Designing a minibinder against a thermonuclease family protein

The target is a thermonuclease family protein from Comamonadaceae.

Target sequence: MISALLVCMVIGIHDGDSFLARCGPPGDMRERELRVHGIDAPERYQSFSDTSRSSLAALCLNVPAHIRPIETDRYGRSIAQVECRGRDVARHQVARGMAWVYTRYADTRPDLPPLQAQARKSHAGLWAYSDPVPPWQWRHAQAHAR

Starting binder sequence: MTKKEKEYLRLAKIYSKELEDLVKNFIKNKDLIEDADEGFKEFVNWYADGADPKIKKSFKKILE

Folding the sequences together gives this model.
Amino acid sequence: MISALLVCMVIGIHDGDSFLARCGPPGDMRERELRVHGIDAPERYQSFSDTSRSSLAALCLNVPAHIRPIETDRYGRSIAQVECRGRDVARHQVARGMAWVYTRYADTRPDLPPLQAQARKSHAGLWAYSDPVPPWQWRHAQAHAR
Amino acid sequence: MTKKEKEYLRLAKIYSKELEDLVKNFIKNKDLIEDADEGFKEFVNWYADGADPKIKKSFKKILE
Repeated sequence: MISALLVCMVIGIHDGDSFLARCGPPGDMRERELRVHGIDAPERYQSFSDTSRSSLAALCLNVPAHIRPIETDRYGRSIAQVECRGRDVARHQVARGMAWVYTRYADTRPDLPPLQAQARKSHAGLWAYSDPVPPWQWRHAQAHAR
Repeated sequence: MTKKEKEYLRLAKIYSKELEDLVKNFIKNKDLIEDADEGFKEFVNWYADGADPKIKKSFKKILE
């Protein structure tokens, strides 16, 4: 299935894989919550969260983004392939060690695991620290600590 | 706000609430953007191409 491309002005960054945008033609734009398909960035209050978020902001904030929606999650967020400044955002965040490849989608993004492996080998971003905790594991730990 | 930013908002208000809101957001976030003046030029050109090319004419002096 070929998804329609959207153009969105990125107006806010939540974390290293999610942002707020206004999408659609100028003159008739709608707010949309976006999540970058294929990656999982450190959660708010998780270690490295601010650096990961700043990396996404530097690439996307206040610029038009090209968005290919893939699915909508149960919270109403559009999960999408995202391009800012001519760069694929998932590749950018993974290559710099700013987010993890989300294993559920590795088959649909076979380009991401090698980029993660290279980031790990070069100790980029997250990989400069010993024993970094993936966001899904961190979320599980937070749920049990409550 | 700078004199230039006040002019951005005044012109945007003439055209639409949507453009005014986008310009306000740009000004709010400008400190997070390298080369904010170039970013604003790109933003206005993108918006004008999608909405009304005459927007570029109205912003001409500021975009220089």

Every structure and binding effect here, however plausible, is computed rather than measured.

Q: With the starting binder as our template, how would I33->L change the interaction with the target?

A: It is predicted to weaken it greatly. The binder's loop residue I33 rests against target N62, whereas the leucine design has no reliable pose. Leucine is equally large but branches farther from the backbone, so shape may matter here.

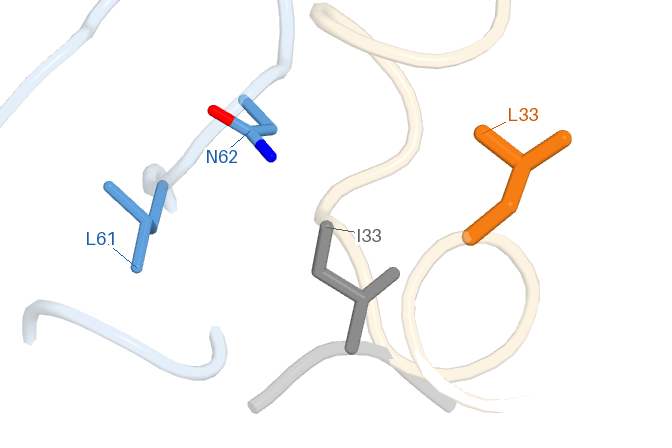
I33->L overlaid on the template's pose near target L61 and N62, with the old side chain gray, the new one orange and target residues blue. Throughout, dashed lines are the polar contacts of just the one model drawn; a bond that most other predictions lack is treated as absent in the text.

Q: Does L32->R undermine what the template already does well?

A: No, predicted binding keeps pace. Arginine preserves this helix 2 position's contact with target L61 but brings a positive charge near target R53. Elsewhere, binder E34 gains contacts with target A58 and R85, while binder Y47 loses its hydrogen bond to target G27. These effects may cancel, and the template stays.

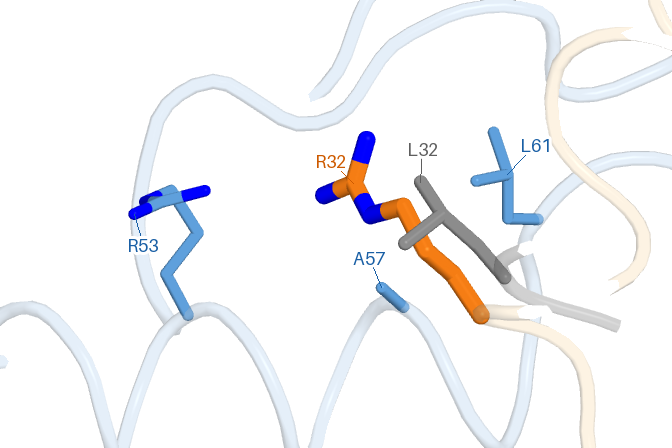
L32->R beside target R53, A57 and L61.

Q: Could N25->L, F26->Y and D52->I together cost the binder some grip?

A: Yes, the modelled grip loosens sharply, leaving no dependable pose. In helix 2, N25 hydrogen-bonds to the target's I11 backbone and N62, which leucine's side chain cannot do. Binder F26 also lies against N62, while loop residue D52 has no lasting contact. The blame cannot be divided from this design alone.

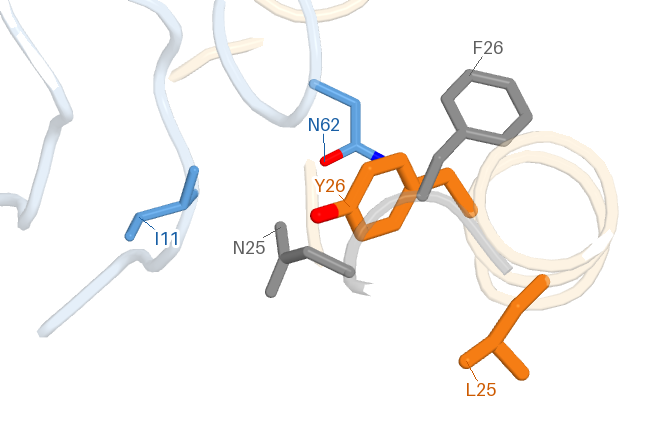
N25->L and F26->Y overlaid on the template's pose near target I11 and N62.

Q: Before we order E18->K, does it hurt binding?

A: Yes, predicted binding suffers badly. From helix 2, E18 hydrogen-bonds to the backbone of target loop residues G27, D28 and M29. A carboxylate can accept bonds from backbone NH groups and lysine cannot, which may explain why no convincing pose remains.

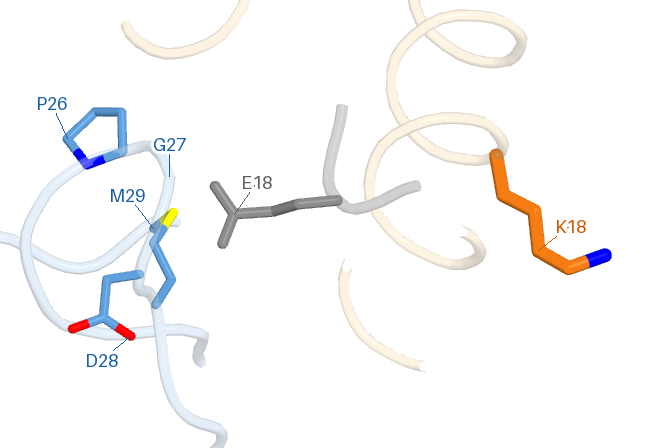
E18->K overlaid on the template's pose near target P26, G27, D28 and M29.

Q: What would F26->H, N29->Q and Y47->F do to the interaction?

A: They are expected to weaken it, and the pose becomes uncertain. Histidine puts a more polar ring by target N62. Glutamine lengthens a side chain that bonds to the target's I11 backbone and touches L61. Phenylalanine removes the hydroxyl with which Y47, in helix 3, can bond to the target's G27 backbone. Any of these could contribute.

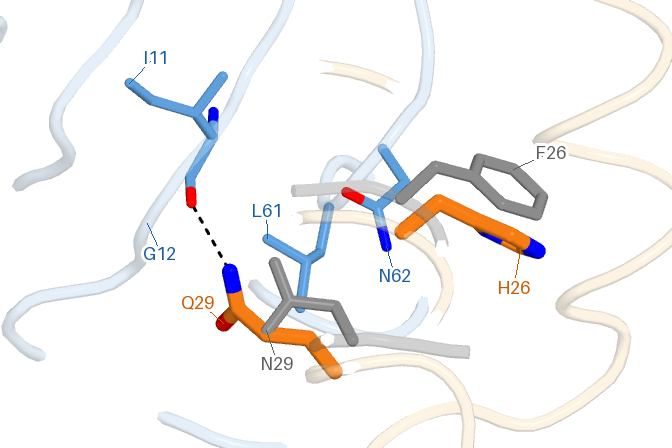
F26->H and N29->Q with target I11, G12, L61 and N62.

Q: Does N25->R undercut the template?

A: Yes, severely, in the prediction. Asparagine's short amide reaches both the target's I11 backbone and N62. Arginine can donate hydrogen bonds too, but is probably too long for this spot, and the design finds no trustworthy pose.

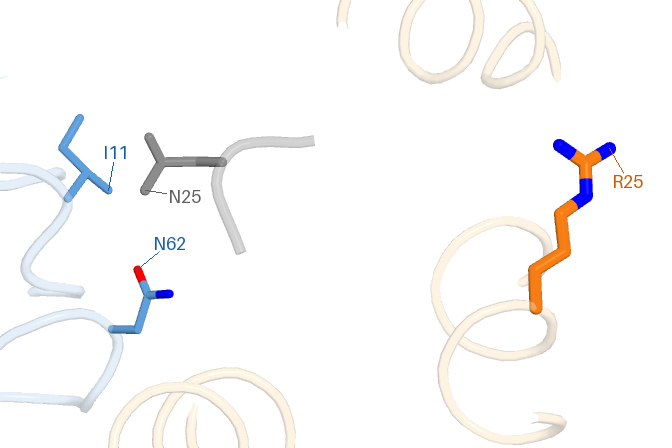
N25->R overlaid on the template's pose near target I11 and N62.

Q: Could E18->R loosen the binder's hold?

A: Yes, the computed hold is far looser, with no settled pose. Like lysine, arginine reverses the charge and offers donors where the target's G27 to M29 backbone appears to want an acceptor.

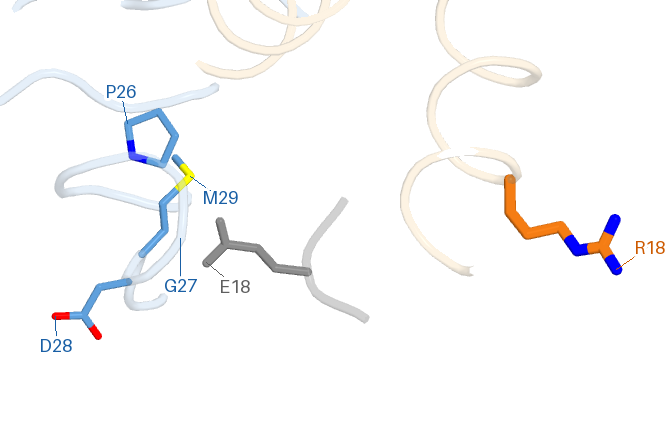
E18->R overlaid on the template's pose near target P26, G27, D28 and M29.

Q: If we order F26->K with A51->G, will binding suffer?

A: Yes, heavily, by prediction, and the pose is in doubt. Lysine replaces the ring against target N62 with a flexible, charged chain. Glycine trims a loop residue that only grazes target P26, and may loosen that loop. Their effects cannot be separated.

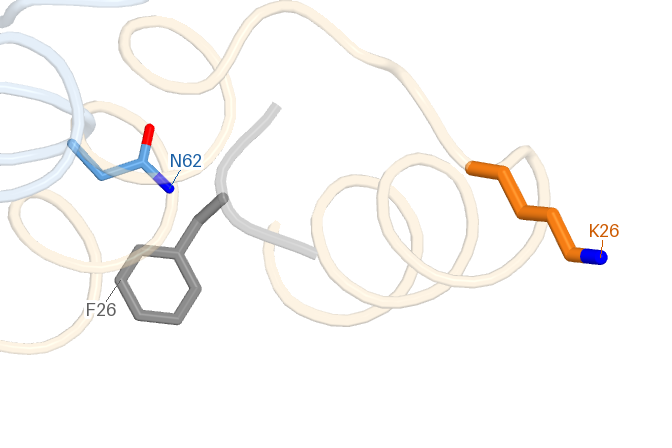
F26->K overlaid on the template's pose near target N62.

Q: How would E18->I, N25->D and F26->Y alter the interaction?

A: They should weaken it greatly, according to a prediction that yields no reliable pose. Isoleucine cannot make E18's hydrogen bonds to the target loop, aspartate lacks N25's amide donor near target I11, and tyrosine adds a hydroxyl near target N62. No single cause is isolated.

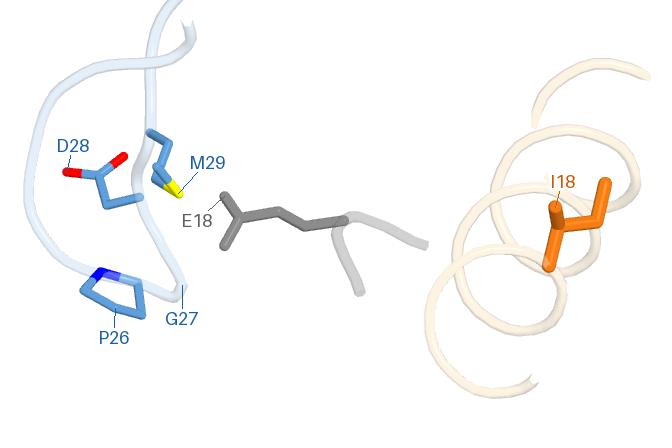
E18->I overlaid on the template's pose near target P26, G27, D28 and M29.

Q: Do F26->L and G50->L work against the template?

A: Yes, predicted binding falls, and no clear pose emerges. Position 26 stays hydrophobic but loses its flat ring against target N62. G50, in helix 3, only brushes target P26, so leucine might crowd that spot. Either could be responsible.

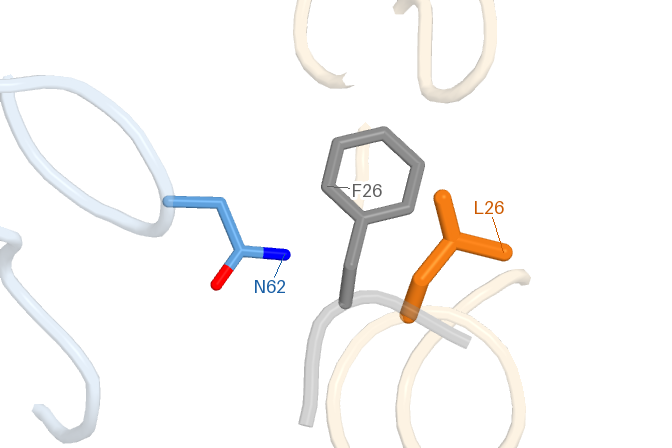
F26->L overlaid on the template's pose near target N62.

Q: Could I33->V with E38->D cost some grip?

A: No, the modelled grip tightens, and this design becomes the template. Position 33 trades its contact with target N62 for one with L61. Valine, unlike leucine, keeps isoleucine's branching next to the backbone, which may suit this loop. Position 38, in helix 3, has no lasting target contact before or after. The contacts do not clearly explain the gain.

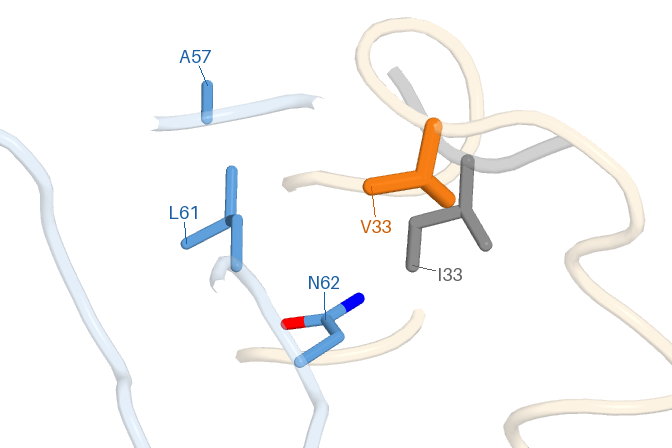
I33->V beside target A57, L61 and N62.

Q: Would ordering N25->L on its own hurt binding?

A: Yes, predicted binding drops steeply. In this template, N25 still hydrogen-bonds to the target's I11 backbone. Leucine is similar in size but nonpolar, and gives no dependable pose. Together with the arginine result, this suggests a need for a short polar side chain.

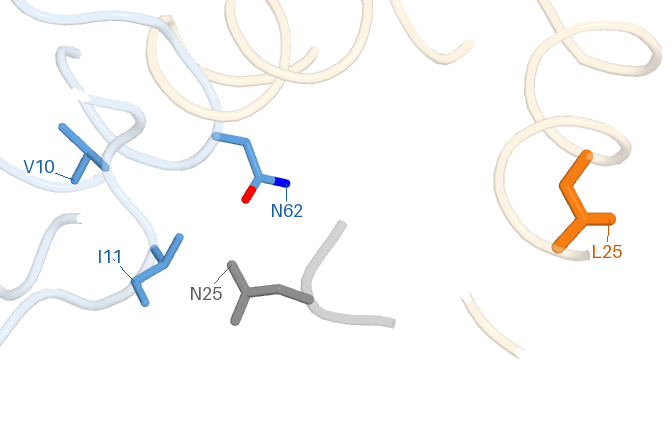
N25->L overlaid on the template's pose near target V10, I11 and N62.

Q: How would L32->E, V33->I and G39->A change the interaction?

A: They are predicted to strengthen it greatly, and all three pass into the template. E32 keeps the contact with target L61 and adds a salt bridge to target R53. The restored I33 touches both L61 and N62. A39 lightly meets target N62, V63 and R85, where glycine had no steady contact, and may stabilize helix 3. Binder Y47 loses its bond to target G27.

The salt bridge is an appealing explanation, but no mutation is isolated, and arginine at position 32 was tolerated earlier.

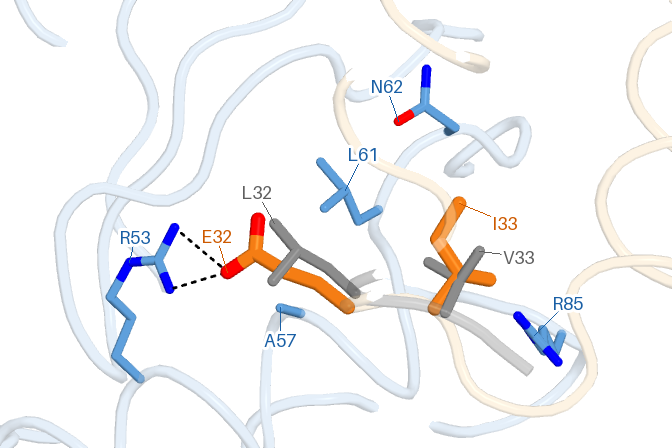
L32->E and V33->I with target R53, A57, L61, N62 and R85.

Q: Does E42->L undermine what the template does well?

A: No, it builds on it in the prediction, and the mutation is carried forward. In helix 3, E42 lay against target P64, whereas leucine only skims V63, P64 and R85. Meanwhile, binder D38 gains a salt bridge to R85. The benefit may be indirect, with the loss of a nearby negative charge letting D38 pair with that arginine.

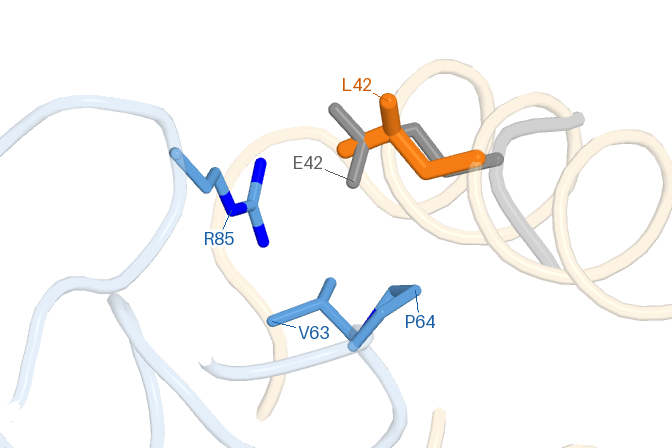
E42->L beside target V63, P64 and R85.

Q: Could E18->R with E34->D weaken the grip?

A: Yes, the computed grip slackens drastically, with no credible pose. E18 was bonding to the backbone of target G27 and M29, while loop residue E34 used its own backbone to bond with target A58 and R85. E18->R is the likelier cause, given its earlier effect alone.

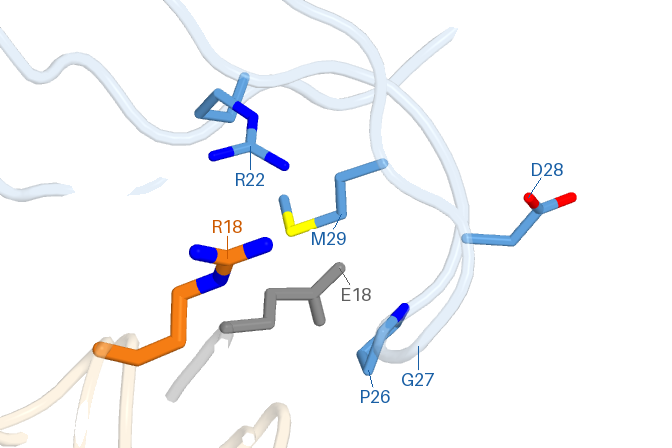
E18->R overlaid on the template's pose near target R22, P26, G27, D28 and M29.

Q: Before we order E34->D alone, does it hurt binding?

A: No, it is predicted to be essentially neutral, so the template stays. Aspartate keeps the contact with target A58 and both hydrogen bonds, plausibly because those bonds use the binder's backbone. Binder N25 loses its packing against target I11 and its bond to N62, at no evident cost. This again points to E18->R in the previous design.

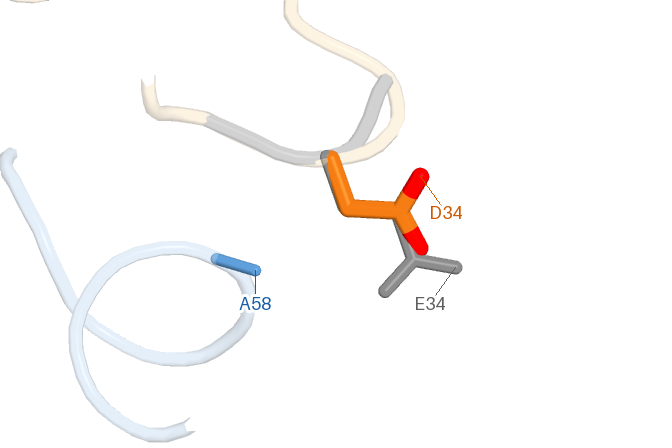
E34->D beside target A58.

The best design overall carries L32->E, E38->D, G39->A and E42->L. It is predicted to bind far better than the starting binder, with a confidently modelled interface.

Final binder sequence: MTKKEKEYLRLAKIYSKELEDLVKNFIKNKDEIEDADDAFKLFVNWYADGADPKIKKSFKKILE

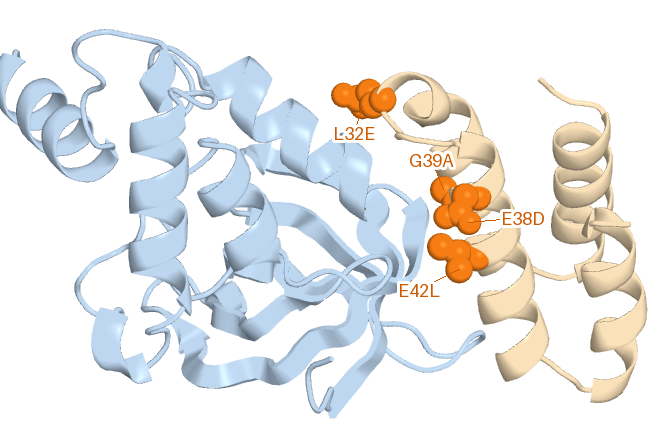
The final complex, with the target pale blue, the binder pale orange and the side chains that differ from the start as orange spheres.

So what does this target want? The predictions favor a hydrogen-bond acceptor, glutamate, at binder position 18 facing the target's G27 to M29 backbone, and a short amide, asparagine, at 25 facing I11. They favor isoleucine or valine at 33, near target L61 and N62. Keeping F26 and N29 beside N62 looks prudent, though neither was changed alone.

The binder's L22, F43 and W46 cover the hydrophobic patch around target M9, and Y47 rests on target P26, although their individual contributions are untested. In the best model, acidic residues at binder positions 32 and 38 pair with target R53 and R85, alongside a small alanine at 39 and a nonpolar leucine at 42. Position 34 bonds through its backbone and accepts either acidic side chain.

The predictions argue against a positive charge at 18, leucine or arginine at 25, and leucine at 33.